Nanobody designs against a Clostridium guanylate kinase domain protein

The target is the guanylate kinase/L-type calcium channel beta subunit domain-containing protein from Clostridium sp. AF50-3.

Target sequence: MKEIPMSKKTIFLVAGRSAVGKSSLVHAVCEKTGLVPVKSYATRPPRPGETSENSDHIFISEEDVAGYENDMVAYTEINGAKYFVTREILDESDIYVIDPAGIKFLLDTVGDEYNFIQVYIRVPSSTAKQRAAQRGDAVFEERRKSEDEHFSQYEHDMPWQYHILNDGTFESGVEKLERIIRKEQERAKAETNS

Starting nanobody, numbered sequentially along the chain: QVQLVESGGGLVQAGGSLRLSCVVSGSIPSINLMGWYRQAPGKQRELVAAILNESNPRYVDSVKGRFTISKDNAKKTVYLQMNSLKPEDTADYFCNLFQMTSGAEYVWGQGTQVTVSS

Backbone model:
Amino acid sequence: MKEIPMSKKTIFLVAGRSAVGKSSLVHAVCEKTGLVPVKSYATRPPRPGETSENSDHIFISEEDVAGYENDMVAYTEINGAKYFVTREILDESDIYVIDPAGIKFLLDTVGDEYNFIQVYIRVPSSTAKQRAAQRGDAVFEERRKSEDEHFSQYEHDMPWQYHILNDGTFESGVEKLERIIRKEQERAKAETNS
Amino acid sequence: QVQLVESGGGLVQAGGSLRLSCVVSGSIPSINLMGWYRQAPGKQRELVAAILNESNPRYVDSVKGRFTISKDNAKKTVYLQMNSLKPEDTADYFCNLFQMTSGAEYVWGQGTQVTVSS
Repeated sequence: MKEIPMSKKTIFLVAGRSAVGKSSLVHAVCEKTGLVPVKSYATRPPRPGETSENSDHIFISEEDVAGYENDMVAYTEINGAKYFVTREILDESDIYVIDPAGIKFLLDTVGDEYNFIQVYIRVPSSTAKQRAAQRGDAVFEERRKSEDEHFSQYEHDMPWQYHILNDGTFESGVEKLERIIRKEQERAKAETNS
Repeated sequence: QVQLVESGGGLVQAGGSLRLSCVVSGSIPSINLMGWYRQAPGKQRELVAAILNESNPRYVDSVKGRFTISKDNAKKTVYLQMNSLKPEDTADYFCNLFQMTSGAEYVWGQGTQVTVSS
């Protein structure tokens, strides 16, 4: 007879198209709840004023990447720059803003070691276009077109446990995400105590 | 223009062993995720094993202890050593490469059939 294993660490994976506000929602929820967001290592140069302390990234040199290769659990390259997350980072974190392809990679590397909760955030297309125009994002239509091919498939095919329609105030989006987090935390506590 | 070619499938009796090979042609990043999936008739393709570097393998529970994935970066080859084969291991086996550049996507081989007779 097999003993019930110790509960796996819960990590929330938050995905969505550009301009849905997922990073802002996650940061606000982290401040309210004390959850720790994932920071990925990055080899791109910091932008003016950007530091590892104020960014979603920990900046490292290209030559340092080799020292992390045995510990990588998520990895991608964008415009020649490397972005990755280690097992240590996941073990110290609770919530990860990540794209759907990154989720597939993560599940293929450590999918049975964590309790990943997949959350998809969406806005109506008209809302996203209006937000981009208000900020002067001239490339929004090009980015949206590129995303339509990939994200349409992901919206239907991935096993999202939760969907958030972020069509109201910022505070209502934060409340929706916070509610999901508390629900899953209570579920995890019940499994550990039983 | 990356291509994956699997080999090593065949017919084997239960309890037997097979070693699958997957050779990658074309240019790939030095850090890449490769793996083996399988698809039995009427079923969805499922992960069997994956490896990010030569020392970080992952296995699904049904094959742990029986299958070993390994990668030879110099030969651009990933292997699946399958021991203690069971009839339920019968499937088409597919090698894949997860390309981790902008627009990340899987590249698939054409597959190799494994049939395990009782």

Nothing here has been assayed: all structures and effects on binding are computed predictions.

The first design makes A104P and Y106E in CDR3, and predicted binding improves. The binder's Ala104 only grazes the target's Ala101, whereas proline rests against target Ala101, His150, Phe151 and Tyr154. Glu106 trades the tyrosine's packing on target Lys104 and hydrogen bond to Asp108 for a salt bridge with that lysine. A rigid ring among aromatics and an acid beside a base could both help. This design becomes the template, the running best on which later edits are made.

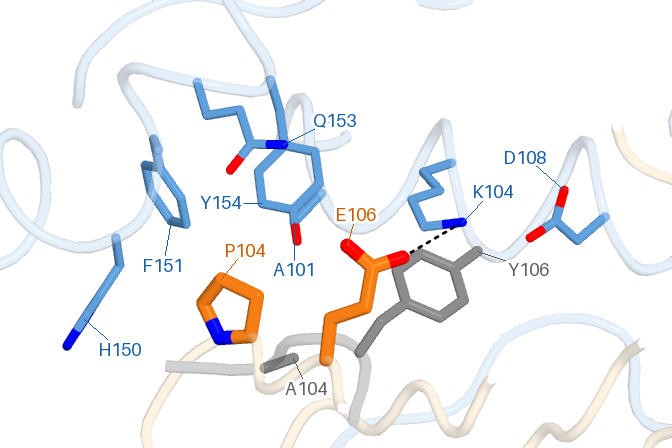
A104P and Y106E near target Ala101, Lys104, Asp108, His150, Phe151 and Tyr154, with old side chains gray, new ones orange and target residues blue. In every panel, a dashed line is a polar contact in that particular model; only those that persist from model to model count as bonds in the text.

The N53S and S55A variant, edited in CDR2, is seemingly a stronger binder when modelled with the target. Ser53, like the asparagine before it, only brushes target Glu69, and now Asn70 too. Ala55 lies against target Asn70, to which the serine was hydrogen-bonded. Small residues may suit this spot, but the contacts do not clearly explain the gain. Both edits join the template.

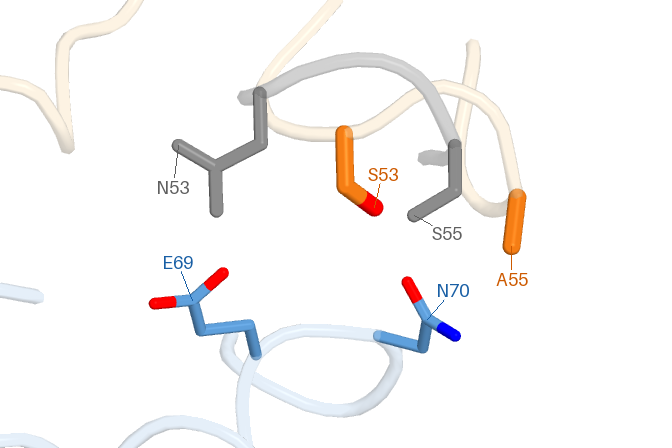
N53S and S55A beside target Glu69 and Asn70.

If S102R and G103P are made in CDR3, binding is likely to be better. Ser102's backbone hydrogen bond with target Glu77 gives way to arginine packing against target Ile78. Pro103 settles onto target His150, which the glycine hardly reached. Beyond adding contact, consecutive prolines at binder positions 103 and 104 may stiffen the loop in a useful shape. The template takes both edits.

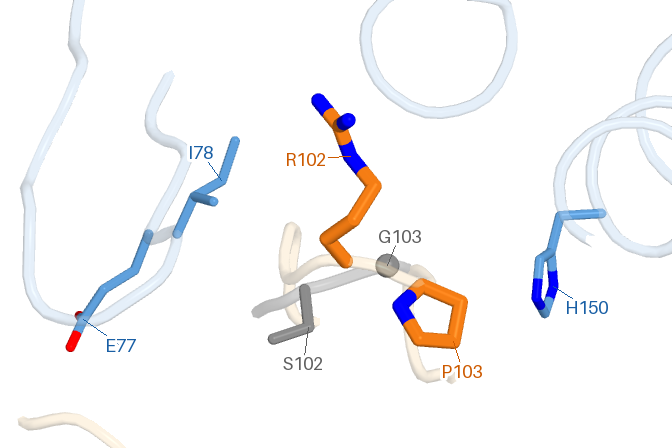
S102R and G103P with target Glu77, Ile78 and His150.

The M100A and E105L form is predicted to grip the target about as tightly as the template. In CDR3, Met100 lies against target Thr76, Ala101, Gly102 and Phe105. Alanine keeps only the Ala101 contact and the backbone hydrogen bond with target Glu77, while binder position 105 has no stable contact before or after. New interactions, including a salt bridge from binder Arg102 to target Asp99, may offset the lost packing. Neither edit is kept.

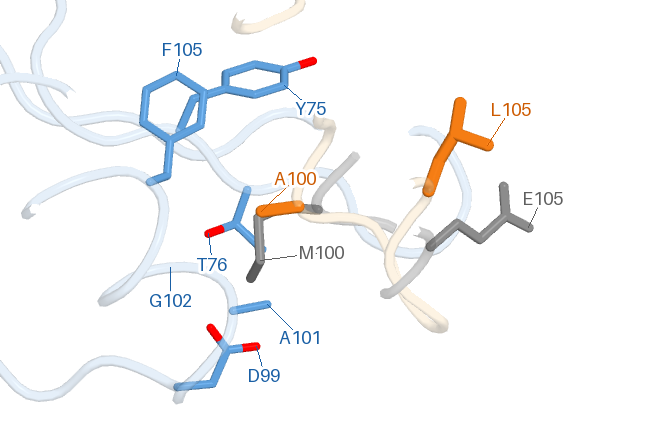
M100A and E105L, shown with target Tyr75, Thr76, Asp99, Ala101, Gly102 and Phe105.

With M100A and P103S, predicted binding suffers badly. Ala100 retains just its backbone bond to target Glu77. Ser103 loses the proline's hold on target His150, and binder Pro104 slips off that histidine too. Since M100A was tolerated in the previous design, suspicion falls on P103S, which probably loosens CDR3, although it is not tried alone. The template stands.

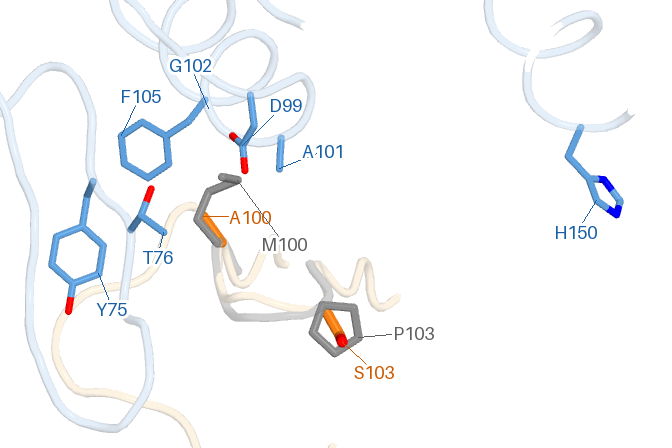
M100A and P103S near target Thr76, Ala101, Phe105 and His150.

Modelled in the complex, the N56Q and R58W variant seems little different as a binder. In CDR2, Gln56 preserves the asparagine's hydrogen bonds to target Arg87 and the Met72 backbone, and adds the Asn70 backbone. Trp58 covers target Asp108 and Thr109 as arginine did, but gives up the salt bridge with Asp112 and the hydrogen bond to the Leu107 backbone. Either those links matter little or the new residues compensate. The edits are not adopted.

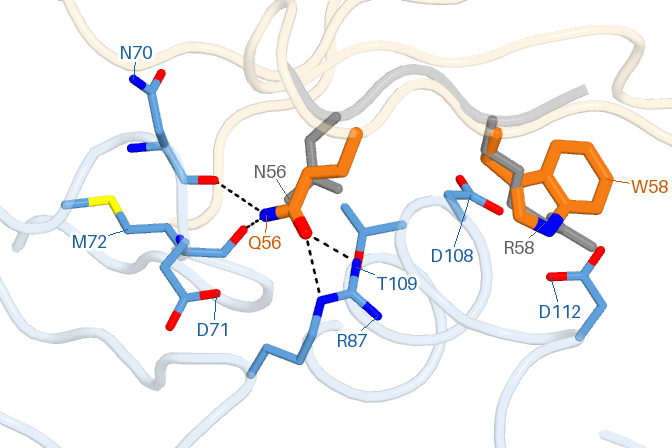
N56Q and R58W among target Asn70, Met72, Arg87, Asp108, Thr109 and Asp112.

If I31F and L33V are made in CDR1, binding is likely to be far poorer. In the template, Ile31 sits against target Glu69, Met72 and Tyr75, and Leu33 against target Phe105. The variant cannot be placed reliably on the target, so its contacts are unknown. Phenylalanine may crowd its site, or valine may be too short to reach the aromatic ring. Both edits are dropped.

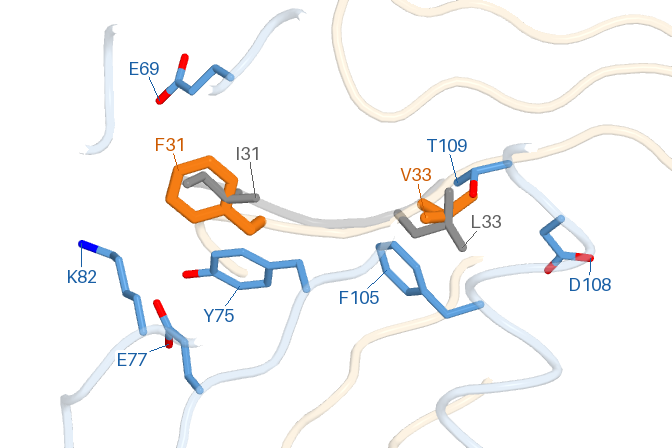
I31F and L33V with target Glu69, Tyr75, Phe105, Asp108 and Thr109.

The L52Y and M100H form is predicted to grip much less tightly. In CDR2, Tyr52 keeps the leucine's contacts with target Met72 and Phe105 but loses Thr109. His100 leaves target Phe105 and gains hydrogen bonds to Asp99 and the backbones of Tyr75 and Gly102. Those bonds do not rescue the design, perhaps because bulky, polar rings fit poorly around this largely hydrophobic patch. The template is unchanged.

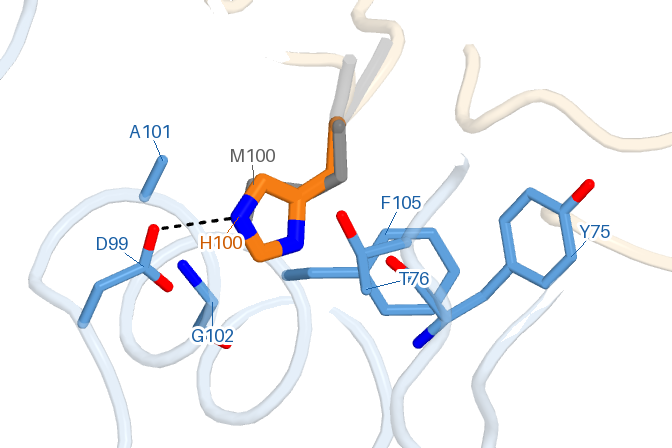
M100H among target Tyr75, Thr76, Asp99, Ala101, Gly102 and Phe105.

With I31V, L33W and N56Y together, predicted binding falls sharply. The edits alter the CDR1 residues facing target Met72, Tyr75 and Phe105, and remove the amide that bonds to target Arg87 and the Met72 backbone. No dependable bound arrangement emerges. The large aromatics may not fit, but no single edit can be blamed, and none is kept.

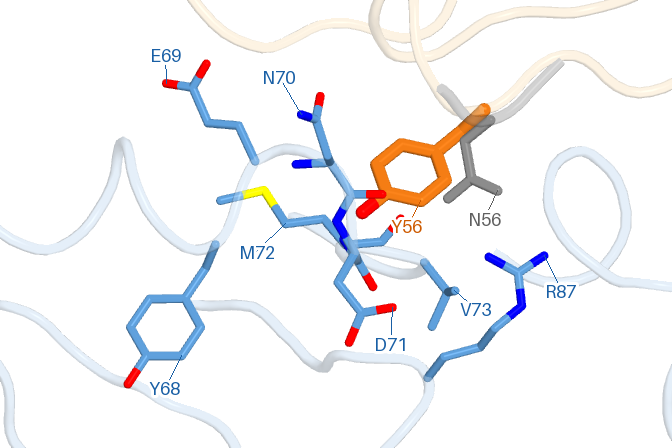
N56Y, laid onto the earlier design's pose, near target Glu69, Asn70, Met72 and Arg87.

The I31A and S53F variant appears a much weaker binder in the model. Ala31 touches target Tyr75 and Glu77 but loses the isoleucine's contacts with Glu69 and Met72. Phe53, replacing a serine that scarcely met the target, lies on target Glu69, Met72 and Tyr75, just the residues Ile31 had covered. Filling this site from CDR2 seems a poor substitute for isoleucine in CDR1. The design is set aside.

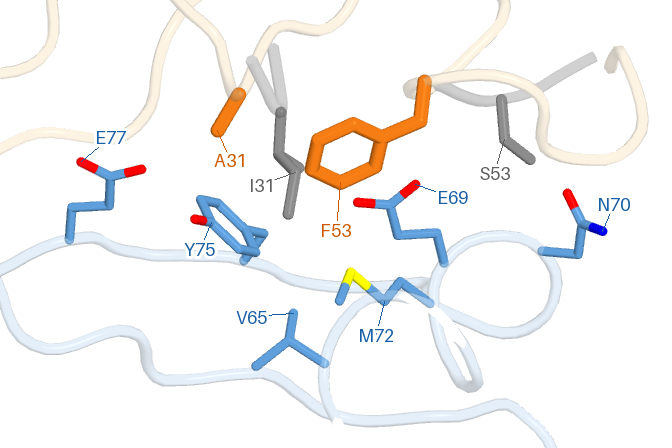
I31A and S53F beside target Glu69, Met72, Tyr75 and Glu77.

If S53Q and R102Y are made, binding is likely to be comparable. The longer Gln53 makes fuller contact with target Glu69 than serine does. Tyr102 exchanges the arginine's packing on target Ile78 for a hydrogen bond to Ser146, and binder Pro104 shifts from target His150 toward Phe151. The exchanges appear to balance, suggesting some latitude at both edited positions. The template stays as it is.

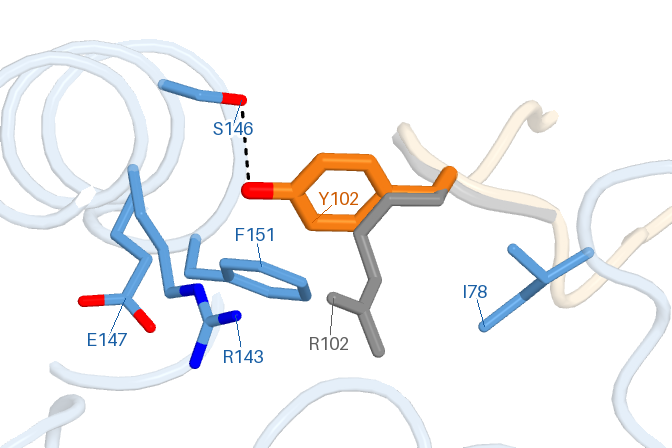
R102Y near target Ile78, Arg143, Ser146, Glu147 and Phe151.

The P29G, P57T and M100A form is predicted to grip more tightly. Pro29 in CDR1 only skimmed target Glu77, and neither Gly29 nor either residue at CDR2 position 57 has a lasting contact. Ala100 lets go of target Gly102 and Phe105 but nestles against Tyr75, Thr76 and Ala101, keeping its backbone bond with Glu77. Binder Ser30 gains a hydrogen bond to target Lys82, Ile31 reaches target Val65, and Leu33 meets target Asp108. M100A brought no gain in its earlier pairings, so removing the prolines may be what lets the loops settle. All three edits enter the template.

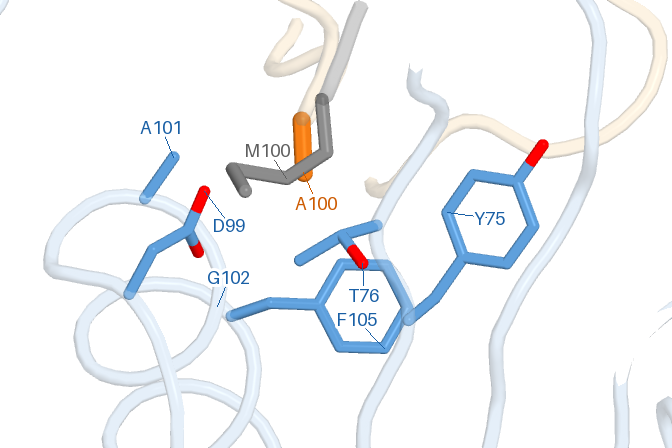
M100A with target Tyr75, Thr76, Ala101, Gly102 and Phe105.

With N56T and T101V, predicted binding suffers. Thr56 keeps the hydrogen bond to the target's Met72 backbone and touches Thr109, but loses the asparagine's bond to the Glu69 backbone and its contact with Asn70. In CDR3, Val101 lies on target Glu77 as threonine did. CDR1 also loses its contacts with target Lys82 and Val65. Threonine may lack the reach of an amide along this stretch of backbone. Neither edit is retained.

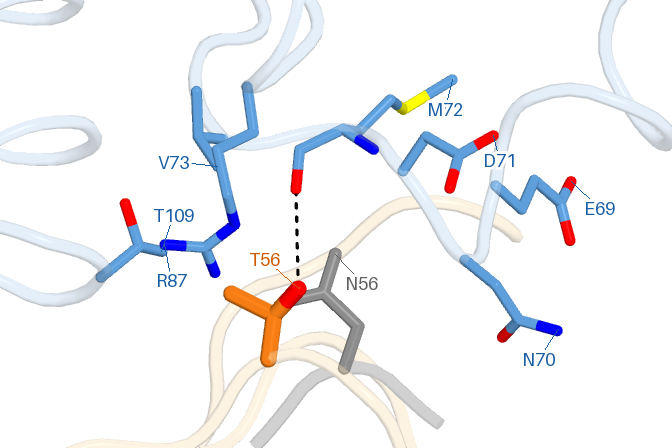
N56T near target Glu69, Asn70, Met72, Arg87 and Thr109.

The Y59F and F98M variant, modelled with the target, is seemingly a weaker binder. In CDR3, Met98 still meets target Ala101 and Lys104 but loses the phenylalanine's contact with Phe105. In CDR2, Phe59 lacks the tyrosine's glancing contact with target Asp112, and the salt bridge from framework Lys64 to that aspartate disappears. Losing either the aromatic pairing or the salt bridge could explain the decline. The template is kept.

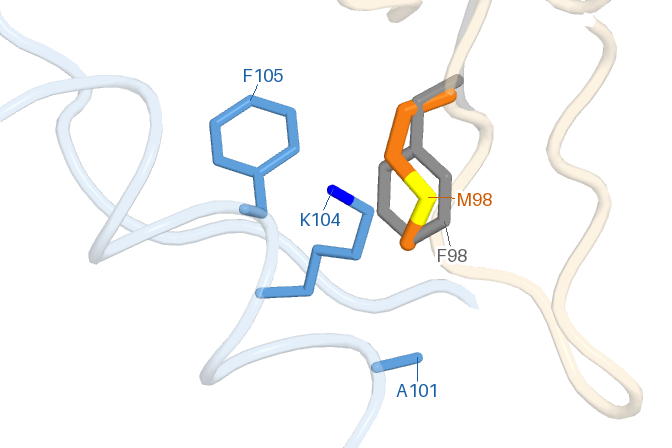
F98M beside target Ala101, Lys104 and Phe105.

If L33D and P103L are made, binding is likely to be far poorer. Leu33 rests on target Phe105, Asp108 and Thr109, while Pro103 now only brushes target His150. The variant has no trustworthy placement on the target. Aspartate would put a negative charge beside an aromatic ring and another acid, and leucine would remove the proline's restraint on CDR3. Both edits are discarded.

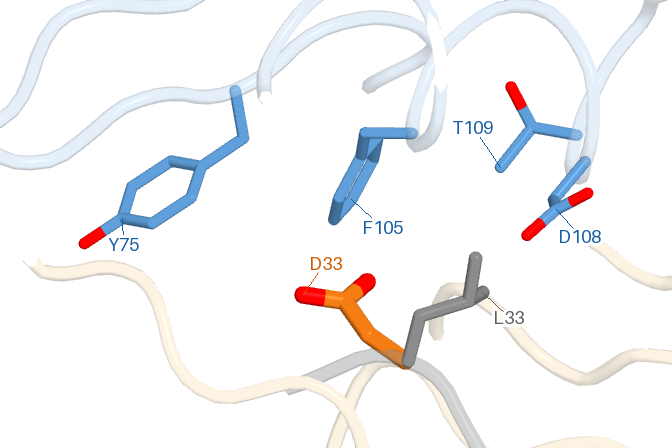
L33D, laid onto the earlier design's pose, with target Tyr75, Phe105, Asp108 and Thr109.

The best design overall carries P29G, N53S, S55A, P57T, M100A, S102R, G103P, A104P and Y106E. It is predicted to bind far better than the starting nanobody, with a confidently modelled interface.

Final sequence: QVQLVESGGGLVQAGGSLRLSCVVSGSIGSINLMGWYRQAPGKQRELVAAILSEANTRYVDSVKGRFTISKDNAKKTVYLQMNSLKPEDTADYFCNLFQATRPPEEVWGQGTQVTVSS

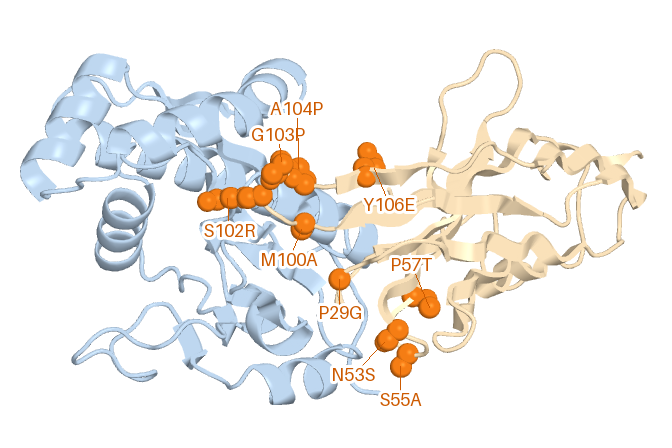
The whole final complex, with the target pale blue, the binder pale orange and side chains that differ from the start as orange spheres.

The predictions favor a hydrophobic center: binder Ile31, Leu33, Leu52 and Phe98 covering the target surface around Met72, Tyr75 and Phe105. In CDR3, they favor prolines at 103 and 104 by target His150 and Tyr154, and an acid at 106 facing target Lys104. Position 100 bonds to target Glu77 through its backbone and accommodates methionine or alanine, while 102 accepts arginine or tyrosine. In CDR2, they favor an amide at 56 for the target backbone around Glu69 to Met72, with small residues at 53 and 55, though glutamine is tolerated at 53. Binder Arg58 and Lys64 pair with target Asp112, but the arginine appears replaceable.

Because edits always came in groups, these preferences are inferences. The predictions argue against replacing binder Ile31, Leu33 or Pro103, and against crowding positions 52, 53, 56 or 100 with rings, since every design that does so is expected to bind far more weakly.